# Antibody substitutions against a Ponticaulis SseB-domain protein

The target was the SseB protein N-terminal domain-containing protein from Ponticaulis.

Target sequence: MEQLVSVFIPQNQLETDLQAAQADPENFGAFLKKFLLAEVYVPSVTDVEKDPESFRPVLYDKKGEPLMIVFTSKDRAKAVAHIGQFGMPLRVATLVKRMPPGTGLFVNPGESVSFNMSAEGLRRLGQGFY

Starting Fv, with heavy (HC) and light (LC) chains each numbered sequentially: VH: EVQLEQSGAELMKPGASVKISCKATGYFFGEFEFEWIKQRPGHSLEWIGEIDSETGKIYYNEKVKGKVTFTADASSNTAYMQLSSLTSEDSAVYYCARWVFDDPYWGQGTTLTVSS VL: DIELTQSPATLSVTPGDSVSLSCRASQSVGIDLHWYQQKSHESPRLLIKYATTLVSGIPSRFSGSGSGTDFTLSINSVETEDFGVYFCQQDYKYPSTFGGGTKLDIK

Predicted complex (target, then binder):
């Protein structure tokens, strides 16, 4: 018996909402409003428990634009554990205000339920464009 | 459901110009980029470039510089590609595409035939 | 421009066979390598994104591996609906580029 194996089982409400929005893009706008208020896990190259001000996010370069890697739950961050074994939870609204200019976002790299957002799209999200 | 609807097939003479449209429907928010891809019969896909329909930012493949012009109408969620000075080398299927949540959505393709 | 070289150009198999398709980049593209299937007279369909990530709704017999310059698409137990042409695409640097394709034919 051949089965399509579900590789993404939601662990929290954010992930349930993202999976639903990815399956039906008409829900994307409503999802983004919730995402702004949600908490994501942000991996760090540096040990933020010893020195929180040393925070160095894991970045993905795409067409000359850096994308900050974040995850909808801590367990998913194992995908980048080899270069970002530390991290912290942050509200997306806080993250948007603290990110360097010109930096986008890559949510859940390595998962079928994932997305990225340009620096301009993320700026619009932070300004309440939705 | 996200859908990209392209204008119909075109039969053109060498030296003419043609404008192909791509209208996006079925979603309410996201990234606004439209991509254009060329495929000649029996050949691979060739990326032509992209346009952001909201900001007007454009990237052309250098290989098509001077051949194509992108425009877009954000209010109708429609992108346009104009090809000028047509030659038989422009005969191809032209696709538009958009990325929604890292999933690409492709138009049905527009067949352009340039024949004397 | 980053050149993608696909091999073999054509692969003839019987349904039930397992196959591997190769895509090699002229310079590193990290994981920004995507696999598409295209059937005759149809638009391309994304199978694998970012080298290894199976797109929702694509059968689990498809898998991708590799990073940097060498990438592989694997199909375990090919089914009749899998025949068509397979393309790789890099979207790491402008201009985005595609491989020449591998045609999967029934033997």
């Amino acid at each position: 018996m051949e089965q399509l194996v579900s590789v993404f089982i939601p662990q929290n409400q954010l992930e349930t909402d993202l999976q639903a929005a990815q399956a039906d893009p008409e829900n994307f706008g409503a999802f983004l409003k919730k995402f702004l208020l949600a908490e994501v896990y942000v991996p760090s190259v540096t040990d933020v428990e010893k020195d929180p001000e040393s925070f160095r996010p894991v970045l993905y370069d795409k067409k000359g634009e850096p994308l900050m890697i974040v995850f909808t739950s801590k367990d998913r961050a194992k995908a980048v554990a080899h270069i970002g074994q530390f991290g912290m939870p942050l509200r997306v609204a806080t993250l948007v205000k603290r990110m360097p200019p010109g930096t986008g976002l890559f949510v859940n790299p390595g998962e079928s339920v994932s997305f990225n957002m340009s620096a301009e799209g993320l700026r619009r999200l932070g300004q309440g464009f939705y | 459901e996200v859908q990209l609807e392209q204008s119909g097939a075109e039969l053109m003479k060498p030296g003419a110009s043609v404008k192909i449209s791509c209208k996006a429907t079925g979603y309410f928010f996201g990234e606004f980029e439209f991509e254009w891809i060329k495929q000649r019969p029996g050949h691979s896909l060739e990326w032509i470039g992209e346009i952001d329909s909201e900001t007007g930012k454009i990237y052309y493949n250098e290989k098509v510089k001077g051949k194509v012009t992108f425009t877009a109408d954000a209010s109708s969620n429609t992108a346009y590609m104009q090809l000028s000075s047509l030659t038989s080398e422009d005969s191809a299927v032209y696709y538009c595409a958009r990325w929604v949540f890292d999933d690409p959505y492709w138009g049905q393709g527009t067949t352009l035939t340039v024949s004397s | 421009d980053i050149e993608l070289t696909q091999s073999p150009a054509t692969l003839s198999v019987t349904p039930g066979d397992s196959v591997s398709l190769s895509c090699r980049a002229s310079q590193s593209v990290g994981i920004d390598l995507h696999w598409y299937q295209q059937k005759s007279h149809e638009s391309p369909r994304l199978l694998i994104k970012y080298a290894t990530t199976l797109v929702s709704g694509i059968p689990s017999r498809f898998s991708g591996s590799g990073s940097g310059t060498d990438f592989t698409l694997s199909i375990n137990s090919v089914e009749t609906e899998d025949f068509g042409v397979y393309f790789c695409q890099q979207d790491y640097k402008y201009p985005s580029t595609f491989g020449g394709g591998t045609k999967l034919d029934i033997k």

All structures and outcomes described here were computed predictions, not laboratory measurements.

## LC Y92T and Y94N

In CDR-L3, LC Y92 made a backbone-to-backbone hydrogen bond with target K63, against which LC Y94 rested. The mutant ranked far worse than its parent, the starting design. No reliable pose emerged, so contacts could not explain the decline.

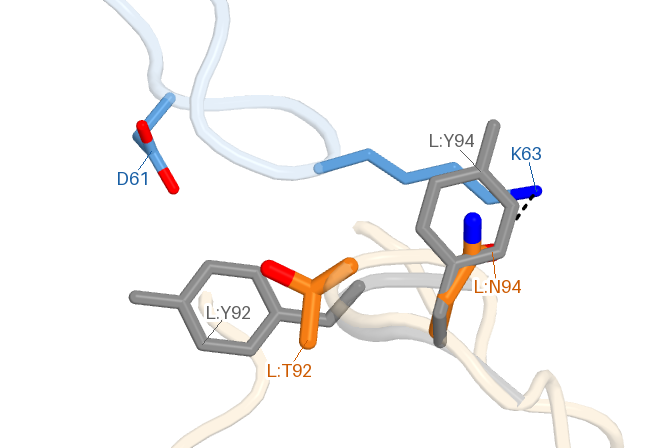
LC Y92T and Y94N near target D61 and K63, with old side chains gray, new ones orange and target residues blue. In every panel, a dashed line is a polar contact in that particular model; the discussion ignores those that don't recur across predictions.

## LC T53Q and D91E

LC T53 (CDR-L2) touched target E111 and S112, while LC D91 (CDR-L3) formed salt bridges with target K62 and K63. The modelled interface deteriorated. Glutamine hydrogen-bonded to target S112 and S114, but the pose shifted and glutamate bridged only K63. The longer acid probably suited the lysine pair less well.

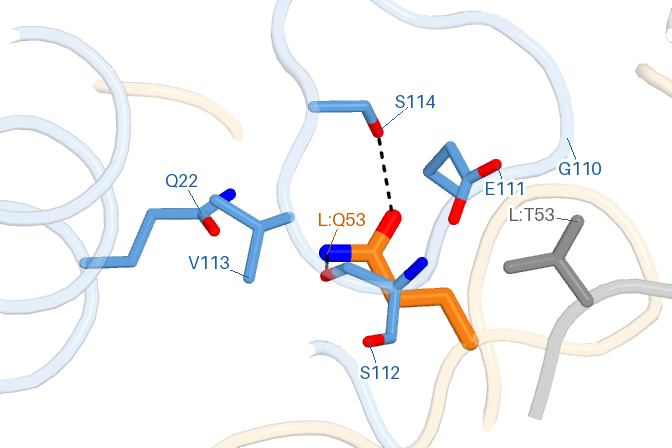
LC T53Q beside target E111, S112 and S114.

## HC F29M and G30V

In CDR-H1, HC F29 lay against target L32, F129 and Y130, while HC G30 had no persistent partner. This mutant ranked better and became the parent. Methionine only grazed target F28, but valine nestled against M117, G121, R124 and L125, its backbone hydrogen-bonding to R124. Covering that largely nonpolar patch plausibly helped, although neither substitution was tested alone.

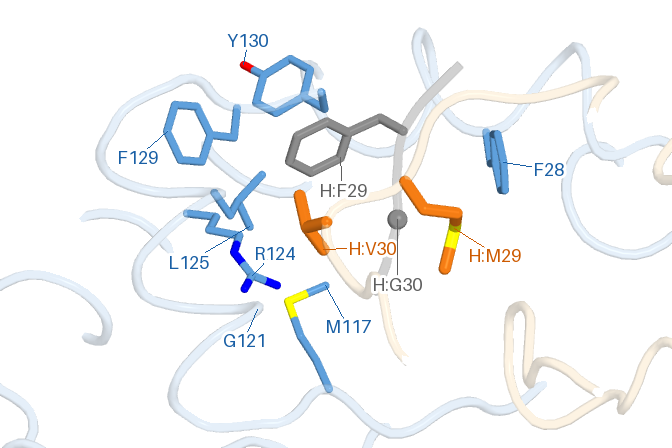
HC F29M and G30V near target F28, M117, R124 and L125, with the old binder overlaid on the new pose.

## LC I31P and D32E

In CDR-L1, LC I31 touched target Y60, and LC D32 hydrogen-bonded to that tyrosine and paired with target K62. The modelled interface deteriorated sharply. Glutamate kept the hydrogen bond, but proline scarcely reached Y60, and target K62 lost its bonds to LC positions 32, 50 and 91. A reshaped loop may have disrupted the network around the lysine.

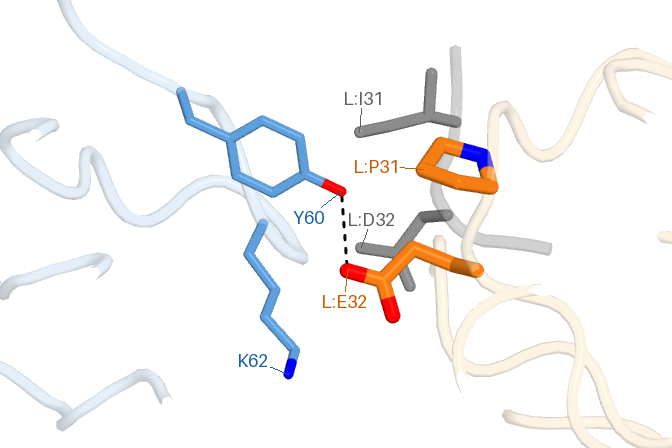
LC I31P and D32E with target Y60 and K62.

## HC D52Y and LC Y94V

HC D52 (CDR-H2) formed a salt bridge with target R124, and LC Y94 flanked target K63. The pair ranked far worse. Valine still touched K63, but the new tyrosine found no lasting partner, and HC V30 lost target R124 and L125. Removing the charge may have loosened the hold on that helix, despite new CDR-H3 contacts.

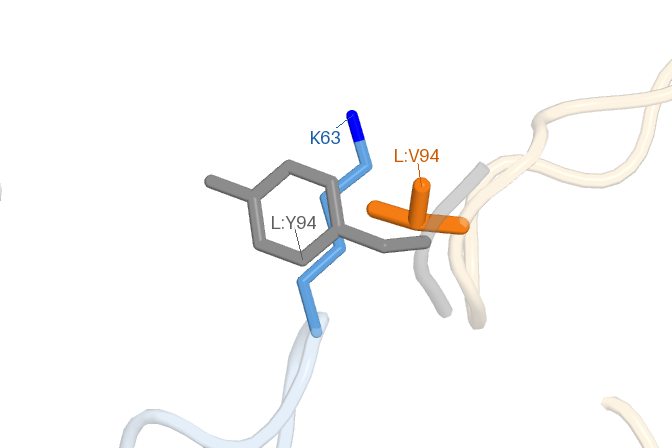
LC Y94V beside target K63.

## LC D32T and Y94F

LC D32 engaged target Y60 and K62, while LC Y94 contacted target K63. The mutant ranked worse. Threonine hydrogen-bonded to Y60 and phenylalanine stayed against K63, but K62 lost its salt bridges to LC positions 32 and 91. Leaving that charge unpaired was a likely cost.

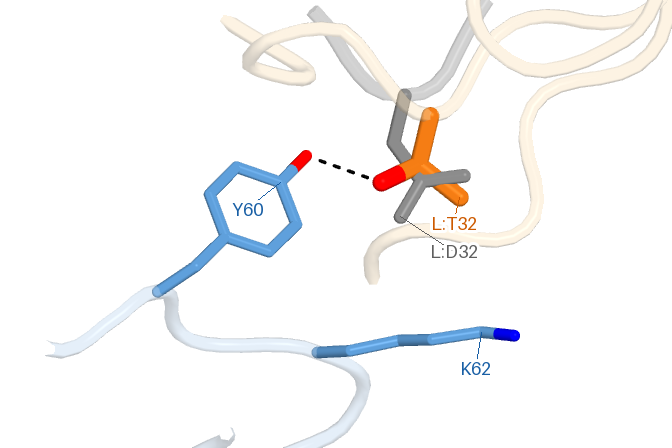
LC D32T with target Y60 and K62.

## HC T55N and LC D32F

HC T55 (CDR-H2) skimmed target E120 and R124, and LC D32 held target Y60 and K62. The ranking hardly moved, and the parent was retained. Asparagine hydrogen-bonded to E120, while phenylalanine lay against target Y60, K62, L67 and F106. These gains may have offset the lost polar bonds around the lysines.

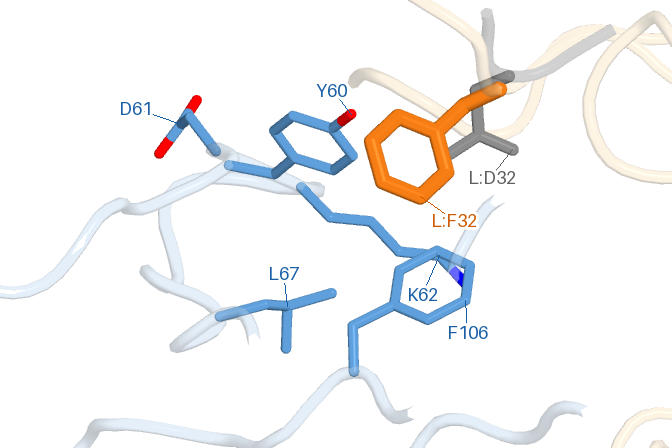
LC D32F among target Y60, K62, L67 and F106.

## HC F101I and LC Y92P

HC F101 (CDR-H3) sat among target L18, Q22, F28, F31, L32 and F115, and LC Y92 bonded to the backbone of target K63. The result ranked far worse, with no dependable pose to interpret. Isoleucine lacks an aromatic ring and proline a backbone NH, so either loss might have mattered.

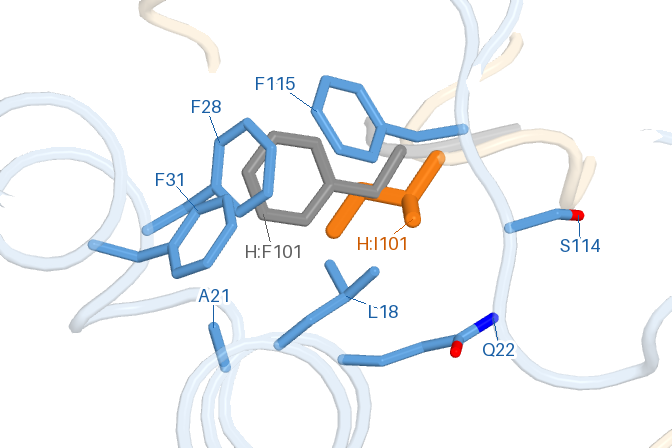
HC F101I near target L18, F28, F31 and F115.

## LC K49R and T53I

The framework residue LC K49 hydrogen-bonded to target S114, and LC T53 touched target S112. The modelled interface improved, and both substitutions were carried forward. Arginine kept S114 and added a bond to the S112 backbone, while isoleucine covered E111 and S112. Elsewhere, HC E54 paired with target R123, though it also approached the like-charged E120. Fuller engagement of the target loop around S112 probably contributed.

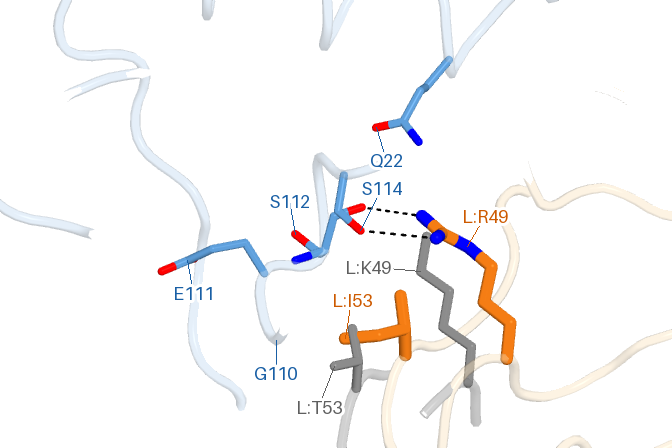
LC K49R and T53I along target E111, S112 and S114.

## HC F101H and LC S56F

HC F101 now contacted target F28, L32 and F115, while LC S56 (CDR-L2) brushed target Q22. The mutant ranked about level with the parent and was not adopted. Histidine retained only F28, and the new phenylalanine met target A23. Either a flat ring sufficed at HC 101 or the added contact masked a loss.

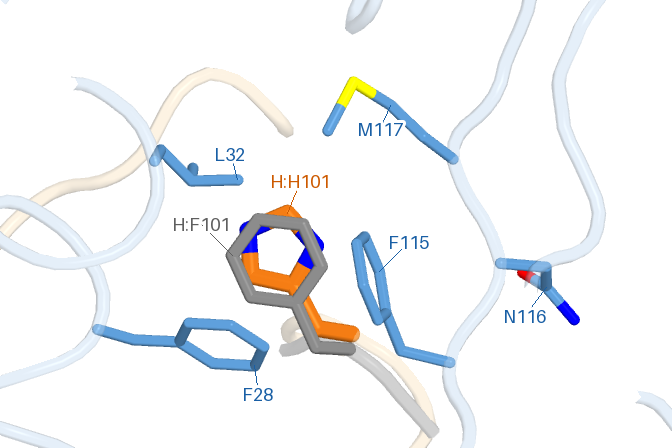
HC F101H near target F28, L32 and F115.

## HC E31Q and D102Y

HC E31 (CDR-H1) hydrogen-bonded to target S118, and HC D102 (CDR-H3) touched target F115 and bonded to N116. A large deterioration of the modelled interface followed. Glutamine lost S118, tyrosine turned to target Q22, and HC V30 lost packing against target R124 and L125. The heavy chain apparently depended on its grip on the target's F115–S118 stretch.

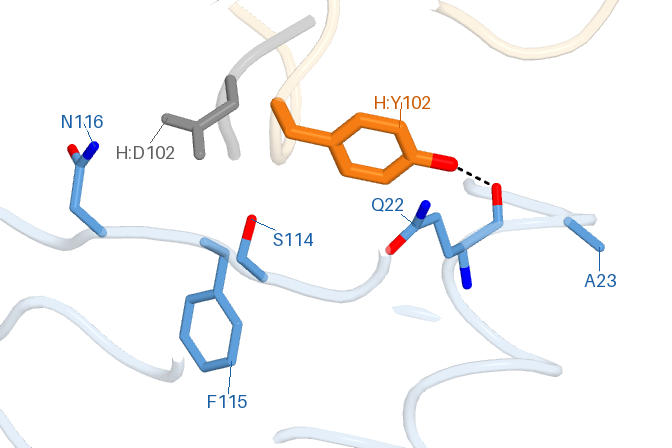
HC D102Y with target Q22, F115 and N116.

## HC F32E and LC I53R

HC F32 (CDR-H1) rested on target R124 and F129, and LC I53 on target E111 and S112. Together the substitutions ranked far worse. Glutamate hardly reached R124, arginine kept only S112, and HC M29 and V30 lost packing. Neither new charge formed a salt bridge, probably leaving the lost nonpolar contact uncompensated.

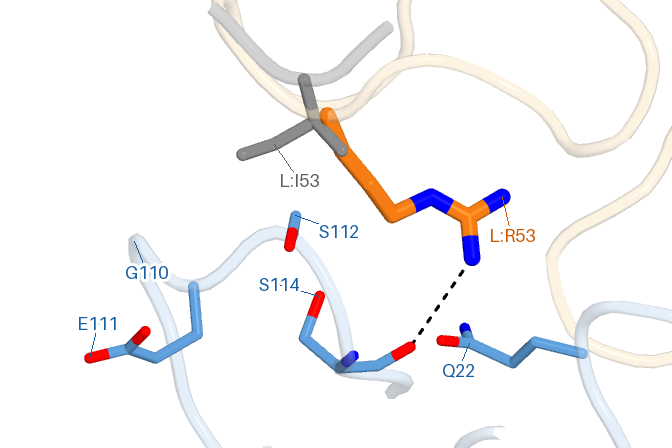
LC I53R beside target E111 and S112.

## HC D52Y and F101T

HC D52 paired with target R124, and HC F101 lay against target F28, L32 and F115. The modelled interface deteriorated greatly. Tyrosine again lacked a stable partner, threonine touched only F28, and HC V30 left target R124 and L125. Disturbing both a charge pair and a hydrophobic anchor was the likely cause.

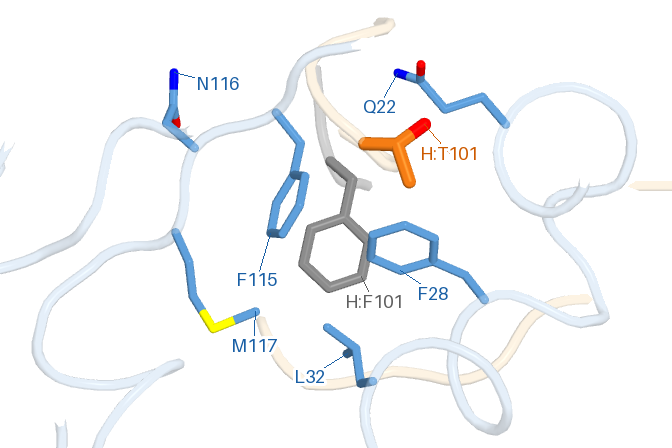
HC F101T near target F28, L32 and F115.

## HC F28E and LC D91L

HC F28 (CDR-H1) grazed target Y130, while LC D91 bridged target K62 and K63. This combination ranked worse. Glutamate touched target G29, but leucine only skimmed the lysines, and several heavy-chain contacts disappeared. A nonpolar side chain presumably could not replace the acid between two positive charges.

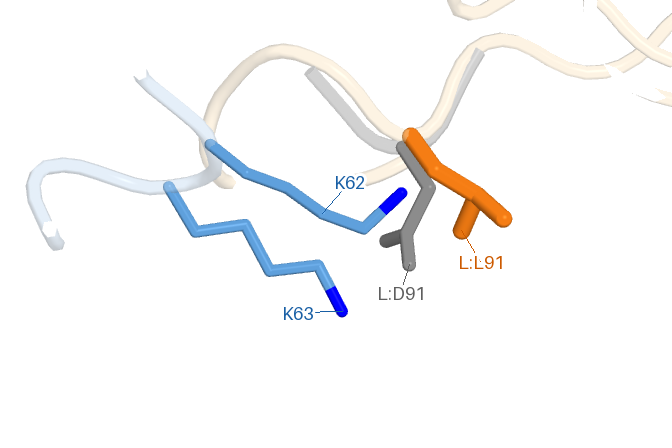
LC D91L with target K62 and K63.

## HC D52E and LC I53R

HC D52 bridged to target R124, and LC I53 covered target E111 and S112. The mutant ranked far worse. Glutamate nevertheless kept the bridge, and arginine added contact with target G110 and a bond to the E111 backbone, so local contacts explained little. HC E54 did lose its salt bridges to target R123 and R124, suggesting an indirect cost.

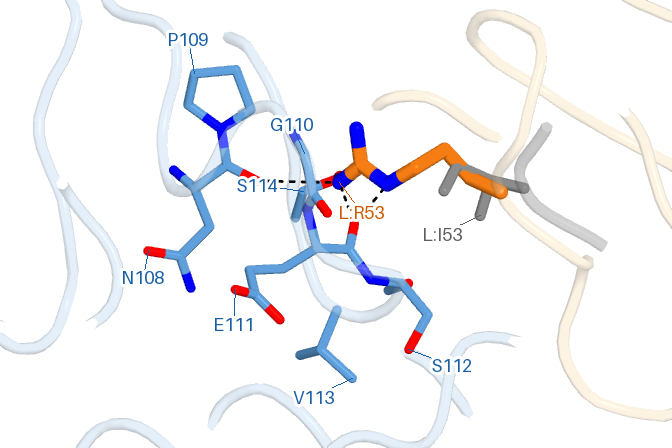
LC I53R along target G110, E111 and S112.

## HC M29G and D102N

HC M29 touched target F28, while HC D102 contacted target F115 and hydrogen-bonded to N116. The modelled interface improved, making this mutant the parent. Glycine merely brushed target L32. Asparagine kept F115 and exchanged N116 for bonds to target Q22 and the S114 backbone, while HC F101 traded target L32 for A21. An amide, able to donate as well as accept hydrogen bonds, may have suited this pocket rim, though glycine's share remained unknown.

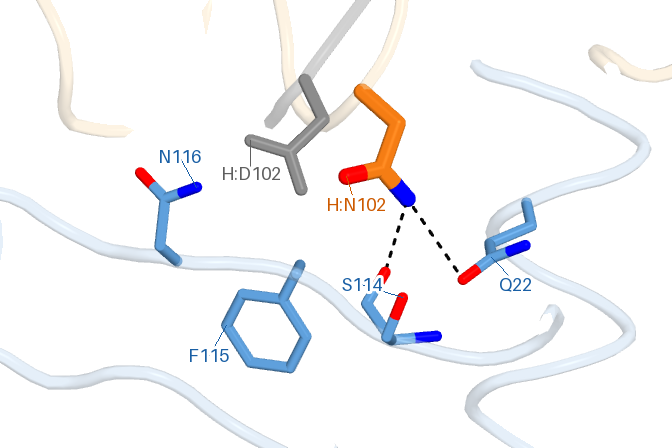
HC D102N with target Q22, S114, F115 and N116.

## The best design and what the predictions favored

The best design carried HC F29G, G30V and D102N with LC K49R and T53I. It ranked far better than the start, and its interface was confidently predicted.

Its sequence: VH: EVQLEQSGAELMKPGASVKISCKATGYFGVEFEFEWIKQRPGHSLEWIGEIDSETGKIYYNEKVKGKVTFTADASSNTAYMQLSSLTSEDSAVYYCARWVFNDPYWGQGTTLTVSS VL: DIELTQSPATLSVTPGDSVSLSCRASQSVGIDLHWYQQKSHESPRLLIRYATILVSGIPSRFSGSGSGTDFTLSINSVETEDFGVYFCQQDYKYPSTFGGGTKLDIK

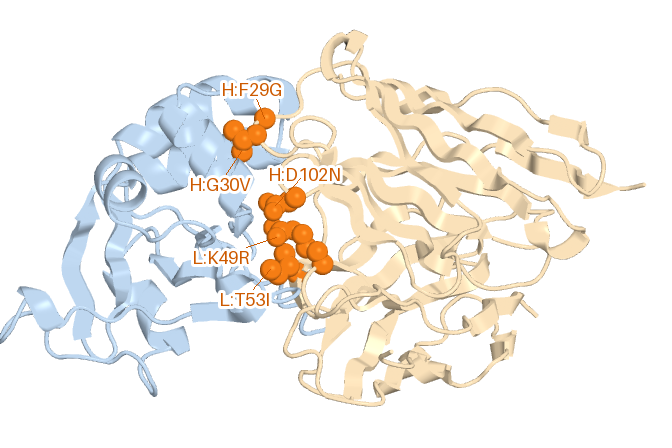
The whole final complex, with the target pale blue, the binder pale orange and side chains differing from the start as orange spheres.

The predictions favored an aromatic ring at HC 101 in the hydrophobic pocket around target F28 and F115, with asparagine beside it at HC 102. Along the target's S118–L125 segment, they favored a small hydrophobe at HC 30, a hydrogen-bonding glutamate at HC 31, and aspartate at HC 52 and glutamate at HC 54 facing the arginines. HC 29 needed no large side chain.

On the light chain, the preferred partners for target K62 and K63 were aspartates at LC 32 and 91, supported by LC Y50, Y92 and Y94, although phenylalanine at LC 32 was tolerated in one pairing. Arginine at LC 49 with isoleucine at LC 53 suited the target's E111–S114 loop.

Because substitutions came in pairs, individual warnings remained inferences. The predictions argued against lengthening or removing the acids at HC 52 and LC 91, placing arginine at LC 53, replacing LC Y94, giving up the ring at HC 101, and putting proline at LC 31 or 92.